The target is a DUF5615 domain-containing protein from Acidobacteriota.

Target sequence: MRIKFQADADLDGRILRGLRRVAPEVDVRTAAEAGLAALEDPDVLRLAAEAGRILISQDRSTMPAHFQRFVSRSQSPGVILLRARVPIAVAIEELLLICAANETEEWINRLAWSFMRPPDM

Starting minibinder: DEIEEILKAIDEVLEEIEENAEDLSSLEIFEKVVRYLKETLKKLEGVKLKIKFKEFKEYGGGKYARAVFQLENDKGNTLYIYLYLFLKKKKKQ

Co-folded model of the target and the binder:
């Protein structure tokens, strides 16, 4: 099963455009395409789960608590939390590496916290 | 709440490592994160939050690593956190 993404409304649009340009084969749906702009986190989680999509969000402050509550009573394809104000190129690289490293089943009910580590000398 | 403080502590130590361009291995970064989390928990009075280390694994021939934590509160609520440690540049063998 291929990884499919749902972008949260607060995800920087430049990340989405860059991801689609570099890897057009990656299945990502925008917040506008899914009608997420006015929805709160519980509804966003529900819609992403109904679509079988892993949610990409930059909301590290409230999404974790909503996610914990959501998975206590239902199943989520997973959530990837990017750092607020992450450089655009870094975020694209992180998403591509996660796609290459993981299978869809590993993400069920999982929350991913990403970090670009400094290079070794 | 206490989970938010732990997540904030993760962000703080990772930002420090990134800003200072520290030349740390994936394991050393993980160890700093764990140490900082333990210190944060000591500062939170009345909190019964458990942090369990579940997994550390390298992928892509060493291009990145994954650490998996489980946070569990005293009500049995759990949250799994995947910490992905991505290399900006691969070290030559």
């Amino acid at each position: 099963m291929r990884i499919k993404f749902q972008a949260d409304a607060d995800l920087d649009g430049r990340i989405l455009r860059g991801l689609r340009r570099v890897a057009p084969e990656v299945d990502v749906r925008t917040a506008a395409e899914a009608g997420l702009a006015a929805l709160e986190d519980p509804d966003v989680l529900r819609l992403a789960a109904e679509a079988g999509r892993i949610l990409i969000s930059q909301d590290r402050s409230t999404m974790p608590a909503h996610f914990q509550r959501f998975v206590s009573r239902s199943q989520s394809p997973g959530v990837i939390l990017l750092r607020a104000r992450v450089p655009i190129a870094v975020a694209i690289e992180e998403l591509l590496l996660i796609c290459a490293a993981n299978e869809t089943e590993e993400w069920i009910n999982r929350l991913a916290w990403s970090f670009m580590r400094p290079p070794d000398m | 709440d206490e989970i938010e403080e732990i997540l904030k502590a993760i962000d703080e130590v990772l930002e420090e490592i990134e800003e200072n361009a520290e030349d740390l291995s994936s394991l050393e970064i993980f160890e700093k994160v764990v140490r900082y989390l333990k210190e944060t928990l000591k500062k939170l009075e009345g909190v019964k939050l458990k942090i369990k280390f579940k997994e550390f694994k390298e992928y892509g021939g060493g291009k990145y690593a994954r650490a998996v934590f489980q946070l569990e509160n005293d009500k049995g609520n759990t949250l799994y956190i995947y910490l992905y440690l991505f290399l900006k540049k691969k070290k030559k063998q």

All structures and binding effects here are predictions, computed from modelled interfaces rather than measured.

We begin with three binder mutations: Leu14 to Val, Tyr80 to Leu and Leu85 to Glu. Helical Leu14 touches the target's Trp113 and Phe115, while on the third strand Tyr80 meets its Arg110 and Leu111, and Leu85 its Phe115. Predicted binding is reduced, and the start remains our baseline. No reliable complex emerges; a charge beside the target's Phe115 may be unwelcome, but we cannot separate the mutations.

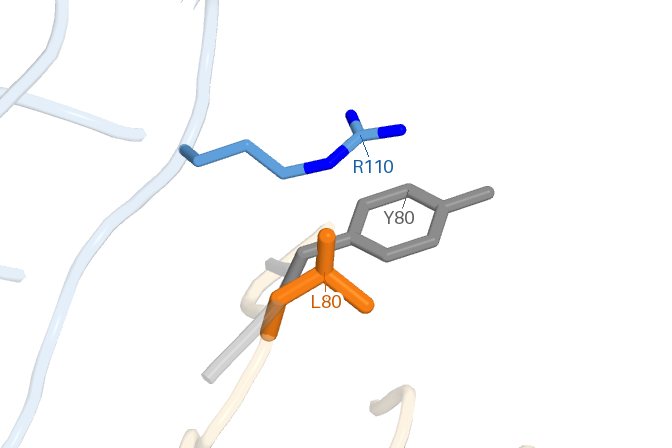
Tyr80 to Leu beside target Arg110, with the old side chain gray, the new one orange and target residues blue. The close-ups each come from a single predicted structure, whose polar contacts are dashed; some don't hold up in repeat predictions, and the text doesn't count them.

Round two changes the binder's Leu14 to Glu, Leu79 to Met and Lys91 to Arg. Strand residue Leu79 rests on the target's Phe67 and Gln68; loop residue Lys91 has no steady partner. The set is predicted to be tolerated, and the baseline stays. Glu14 forms a salt bridge with the target's Arg83 and a hydrogen bond with its Trp113, while Met79 touches its Phe67 and Leu111. These gains may offset packing lost elsewhere.

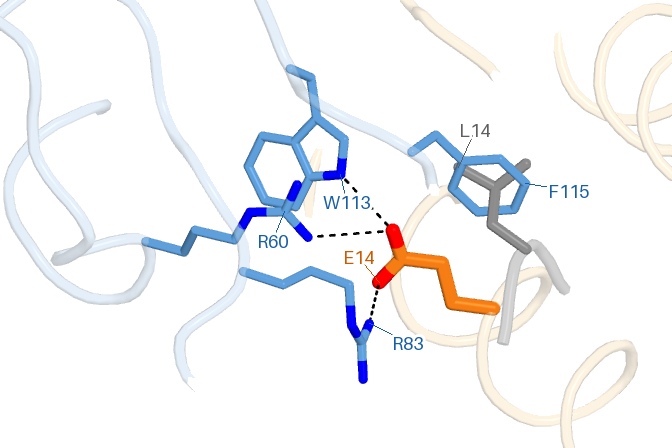
Leu14 to Glu, with target Arg60, Arg83, Trp113 and Phe115.

Next comes Val68 to Glu, on the binder's second strand, where valine makes no lasting target contact. This is a far better predicted binder and becomes the baseline. Glu68 forms a salt bridge with the target's Arg110, so the likely benefit is an idle side chain now answering a positive charge.

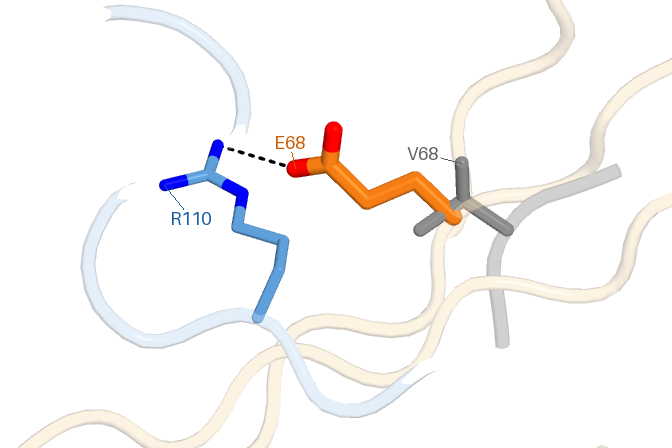
Val68 to Glu, with target Arg110.

Round four combines the binder's Leu7 to Asp, Tyr82 to Glu and Phe86 to Tyr. Helical Leu7 touches the target's Trp113. On the third strand, Tyr82 lies against its Trp107, Arg110 and Ala112, and Phe86 against its Leu97 and Ile98. The combination is predicted to be severely damaging. The model finds no convincing arrangement, perhaps because these largely nonpolar contacts cannot accommodate the added charges.

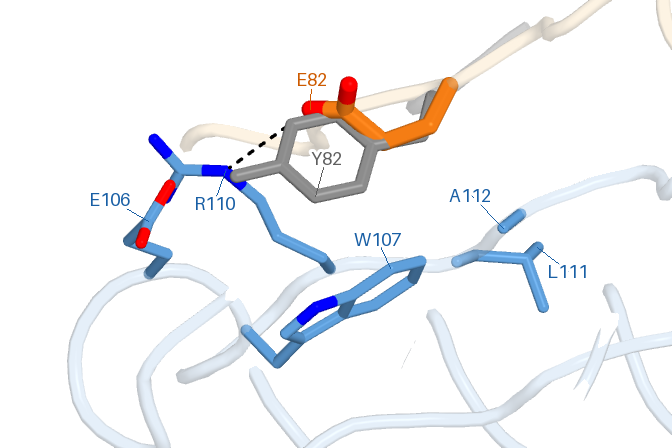
Tyr82 to Glu, with target Glu106, Trp107, Arg110, Leu111 and Ala112.

Now we take the binder's Glu18 to Arg, Phe86 to Leu and Lys88 to Ser. Helical Glu18 has no steady partner, Phe86 pairs its backbone with the target's Phe115 and Arg117, and loop residue Lys88 touches its Pro119. Predicted binding is improved, and all three carry forward. The binder shifts: Leu86 pairs with the target's Met116, Arg18 hydrogen-bonds to its Arg117 backbone, and Ser88 grazes its Met121. The binder's Leu14 also settles against that methionine at 116. The altered strand pairing may fit better, though no single mutation can claim the credit.

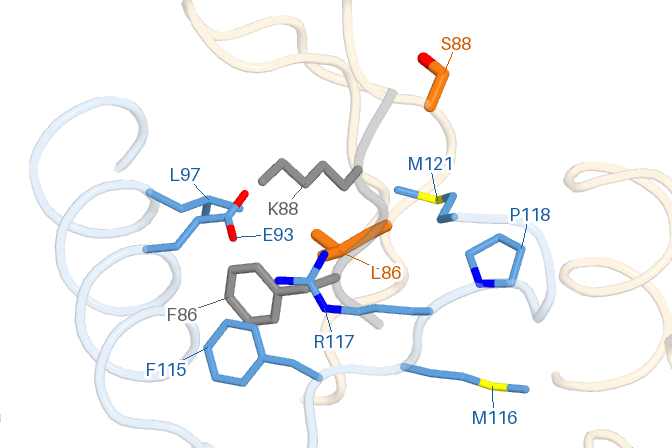
Phe86 to Leu and Lys88 to Ser, with target Glu93, Leu97, Phe115, Met116, Arg117, Pro118 and Met121.

In round six, the binder's Asp11 goes to Pro. This first-helix aspartate lies against the target's Trp113 and hydrogen-bonds to it. The variant is less likely to bind, by the model. Pro11 only brushes the tryptophan and the binder moves, probably because proline both removes the hydrogen bond and strains the helix.

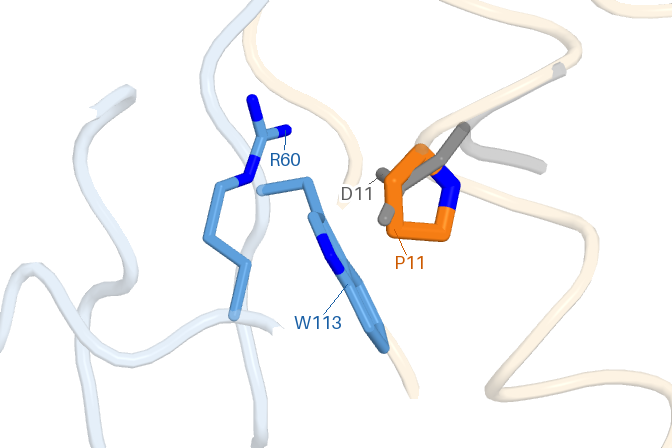
Asp11 to Pro, with target Arg60 and Trp113.

Then we change Tyr82 to Ile. The binder's tyrosine hydrogen-bonds to the target's Arg110 and Glu106 backbone. Predicted binding is sharply reduced. Isoleucine keeps the strand pairing and the packing partners but loses those side-chain bonds, suggesting that hydrophobic contact alone is insufficient here.

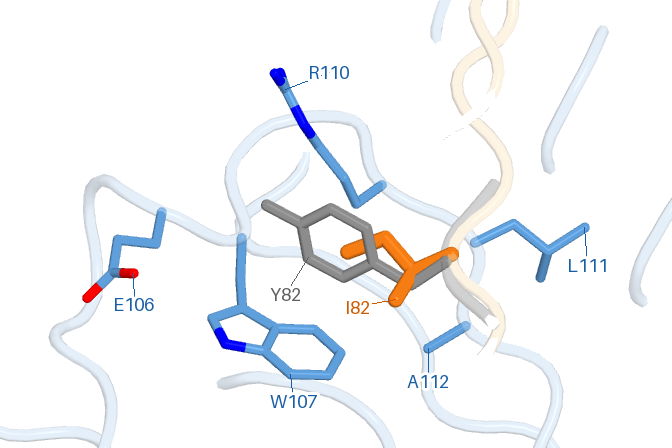
Tyr82 to Ile, with target Glu106, Trp107, Arg110, Leu111 and Ala112.

Round eight takes Lys57 to Pro, in a binder loop with no steady target contact at that position. We get a poorer predicted binder. Pro57 finds no partner either, so its contacts offer no explanation; proline may constrain the loop awkwardly.

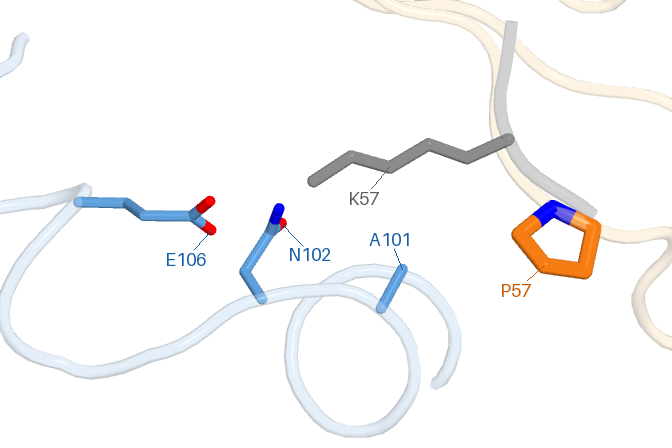
Lys57 to Pro, with target Ala101, Asn102 and Glu106.

Back on the binder's third strand, we try Tyr84 to Trp. The tyrosine sits among the target's Leu97, Trp107 and Phe115 and hydrogen-bonds to its Asn102. The mutation is predicted to be damaging. Tryptophan still packs there, but the hydrogen bond goes, and backbone pairing slips from the target's Ser114 and Met116 to its Trp113 and Phe115. The lost bond may have helped hold the strand in register.

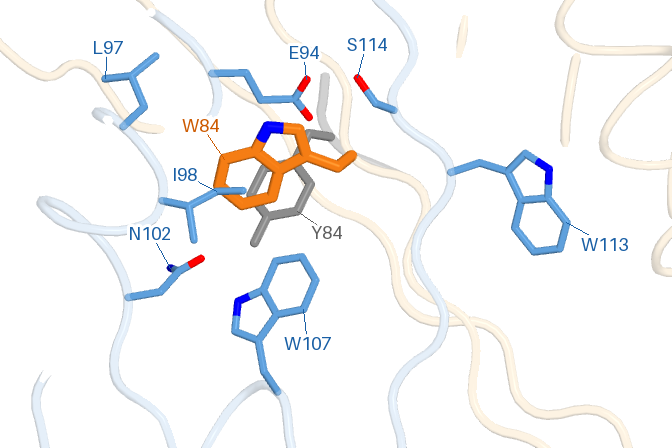
Tyr84 to Trp, with target Glu94, Leu97, Ile98, Asn102, Trp107, Trp113 and Ser114.

Round ten is Tyr80 to Gly, on the same binder strand. The ring leans on the target's Arg110, while the backbone pairs with its Asn109 and Leu111. The mutation is predicted to be advantageous and joins the baseline. Glycine keeps the pairing, and the binder's Tyr84 gains contact with the target's Ile98. The ring seems dispensable, and removing it may let the strand settle more comfortably.

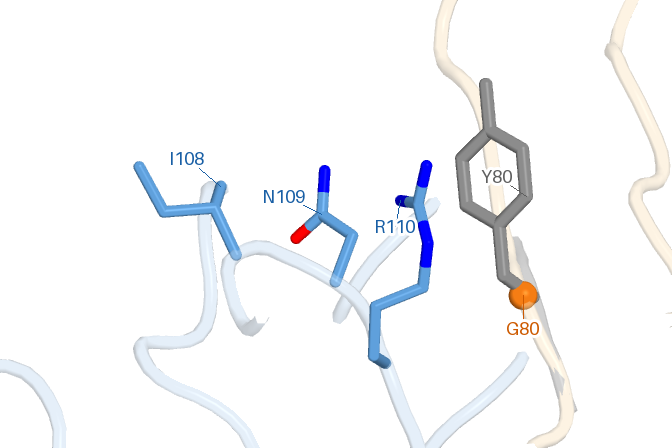
Tyr80 to Gly, with target Ile108, Asn109 and Arg110.

We next combine the binder's Arg66 to Lys, Leu83 to Val and Leu87 to Thr, all in strands. Arg66 forms a salt bridge with the target's Glu106, Leu83 touches its Ser114, and Leu87 has no regular partner. By the model, this variant is much less likely to bind. No dependable complex forms. Each side chain gets shorter, which might loosen the fit, but this round cannot apportion blame.

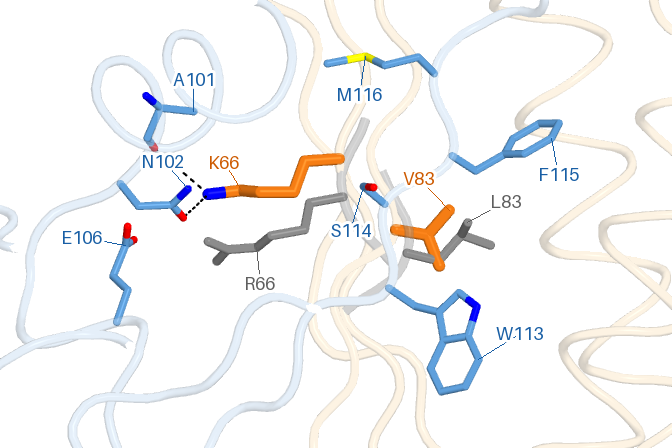
Arg66 to Lys and Leu83 to Val, with target Ala101, Asn102, Glu106, Trp113, Ser114, Phe115 and Met116.

Round twelve changes the binder's Tyr84 to Phe, removing the hydroxyl from the residue that bonds to the target's Asn102. Predicted binding is greatly reduced, and the model cannot place the binder confidently. Since the ring is retained, the hydroxyl appears important, as the tryptophan variant also suggested.

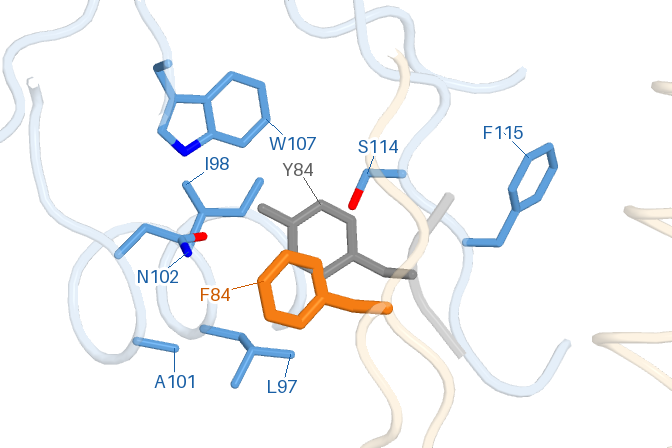
Tyr84 to Phe, with target Leu97, Ile98, Ala101, Asn102, Trp107, Ser114 and Phe115.

On the binder's second helix, we take Ser26 to Asp. The serine only skims the target's Pro118. The result is a poorer predicted binder. Asp26 presses against the target's Arg117 and Pro118 without forming a salt bridge, while the binder's Ile17 and Ile29 lose the target's Met116. The new contact may come at the cost of better hydrophobic packing.

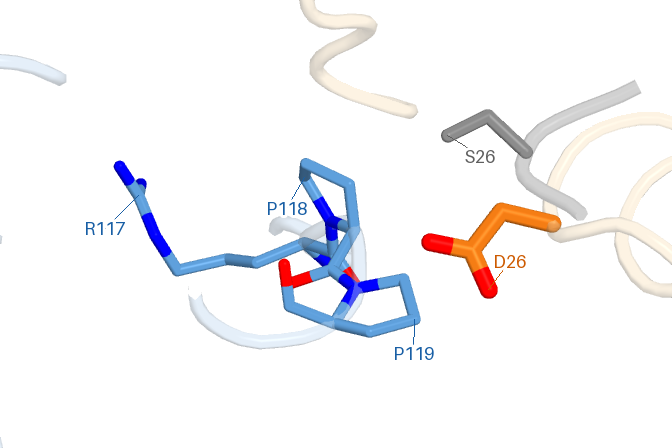
Ser26 to Asp, with target Arg117, Pro118 and Pro119.

Round fourteen is Glu45 to Pro, at a binder loop position away from the target. This is predicted to be damaging. Pro45 touches nothing on the target, yet the binder's Ile17 and Ile29 again lose the target's Met116. An indirect effect on the fold is possible, though the contacts do not establish it.

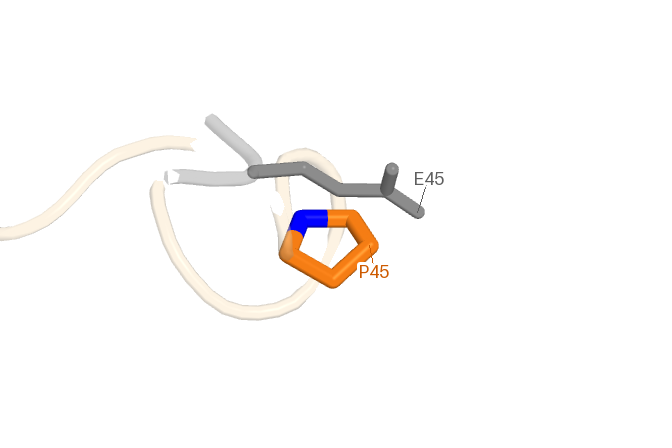
Glu45 to Pro, with no target residue close enough to draw.

We return to the binder's Tyr82 to Ile, now alongside Gly80. Here the tyrosine hydrogen-bonds to the target's Glu106 backbone and contacts its Trp107, Arg110 and Ala112. A far poorer predicted binder results. Isoleucine retains the packing but not that bond, and the binder shifts, pulling its Leu7 and Asp11 off the target's Trp113. Both backgrounds point to a need for tyrosine's reach and hydroxyl.

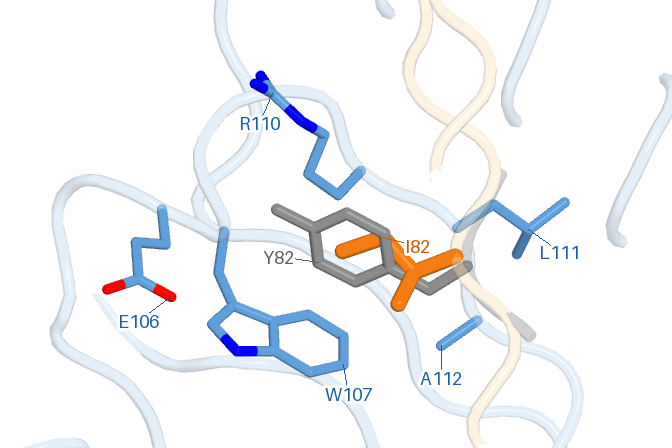
Tyr82 to Ile, with target Glu106, Trp107, Arg110, Leu111 and Ala112.

Round sixteen isolates Leu87 to Thr, at the end of the binder's third strand, where leucine has no steady target contact. The model makes this variant far less likely to bind. Thr87 just brushes the target's Arg117, the binder moves, and its Leu14, Ile17 and Ile29 all leave the target's Met116. Leucine may support that cluster from within the binder. This mutation alone could account for round eleven.

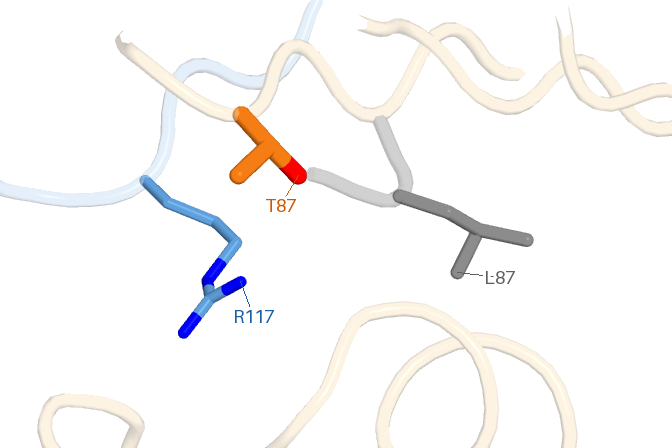
Leu87 to Thr, with target Arg117.

Now Tyr64 goes to Lys, on the binder's second strand, where the ring rests on the target's Leu97. The mutation is predicted to be highly damaging. Lysine still reaches that leucine, but the binder's Tyr59 loses the target's Leu96 and Ala100. A flexible, charged chain is probably a poor substitute for a ring on this hydrophobic helix face.

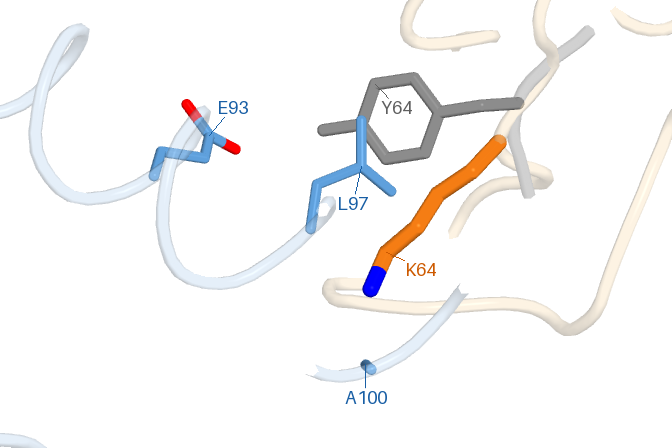
Tyr64 to Lys, with target Glu93, Leu97 and Ala100.

Round eighteen takes the binder's Tyr84 to Ile, replacing the ring that lies against the target's Leu97 and Ile98 and bonds to its Asn102. Predicted binding is reduced. Ile84 touches the target's Glu94, Trp107 and Ala112, and the pairing slips as it did with tryptophan. Every replacement here lacks tyrosine's hydroxyl, a plausible shared cause, although that does not explain why phenylalanine fares worst.

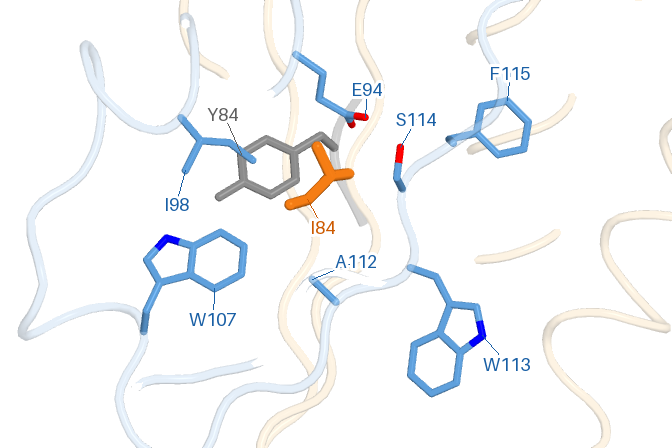
Tyr84 to Ile, with target Glu94, Ile98, Trp107, Ala112, Trp113, Ser114 and Phe115.

On the binder's first strand, we change Lys54 to Gln. The lysine forms a salt bridge with the target's Glu106 and a hydrogen bond with its Ala101 backbone. The variant is less likely to bind, by the model. Gln54 keeps neither interaction, presumably lacking the charge and reach.

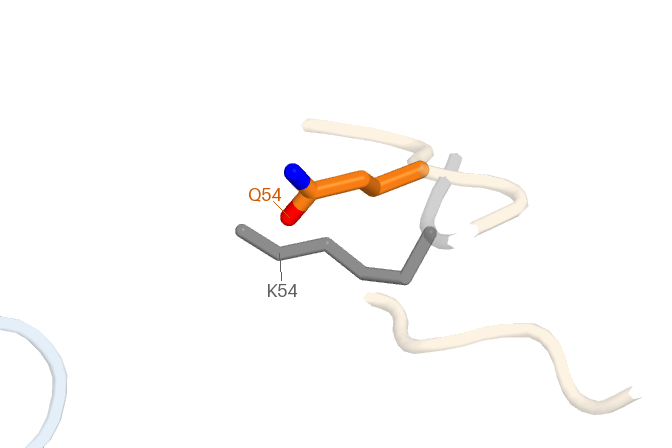
Lys54 to Gln, with no target residue close enough to draw.

The best design is therefore the baseline from round ten, a far better predicted binder than the start, with a confidently modelled interface. It carries Glu18 to Arg, Val68 to Glu, Tyr80 to Gly, Phe86 to Leu and Lys88 to Ser.

Final sequence: DEIEEILKAIDEVLEEIRENAEDLSSLEIFEKVVRYLKETLKKLEGVKLKIKFKEFKEYGGGKYARAEFQLENDKGNTLGIYLYLLLSKKKKQ

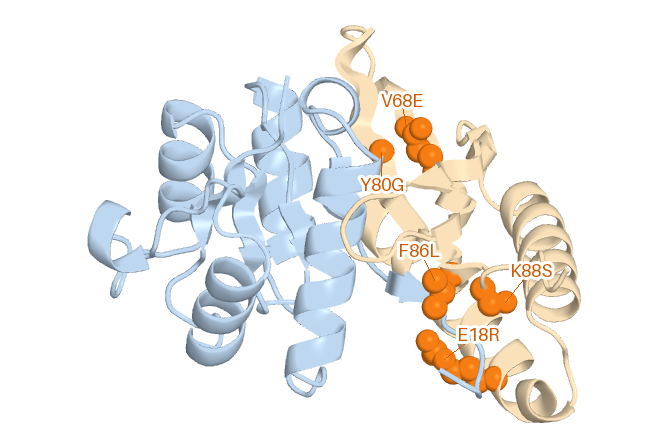
The final complex, with the target pale blue, the binder pale orange and side chains that differ from the start as orange spheres.

So what does this target want? The predictions favor a binder strand paired along the target's Asn109 to Met116, with glycine at binder position 80 and tyrosines at 82 and 84, bonding to the target's Glu106 backbone and Asn102. They favor complementary charges around it: the binder's Glu68 against the target's Arg110, and its Lys54 and Arg66 against the target's Glu106.

The modelled interface also relies on an aromatic ring at binder position 64 over the target's Leu97, on the binder's Leu7, Ile10 and Asp11 around the target's Trp113, and on its hydrophobic Leu14, Ile17 and Ile29 around the target's Met116. The predictions argue against replacing the strand tyrosines at 82 and 84, putting charge at binder positions 26 or 64, introducing proline at 11, 45 or 57, and making Leu87 polar, even though it has no steady contact with the target.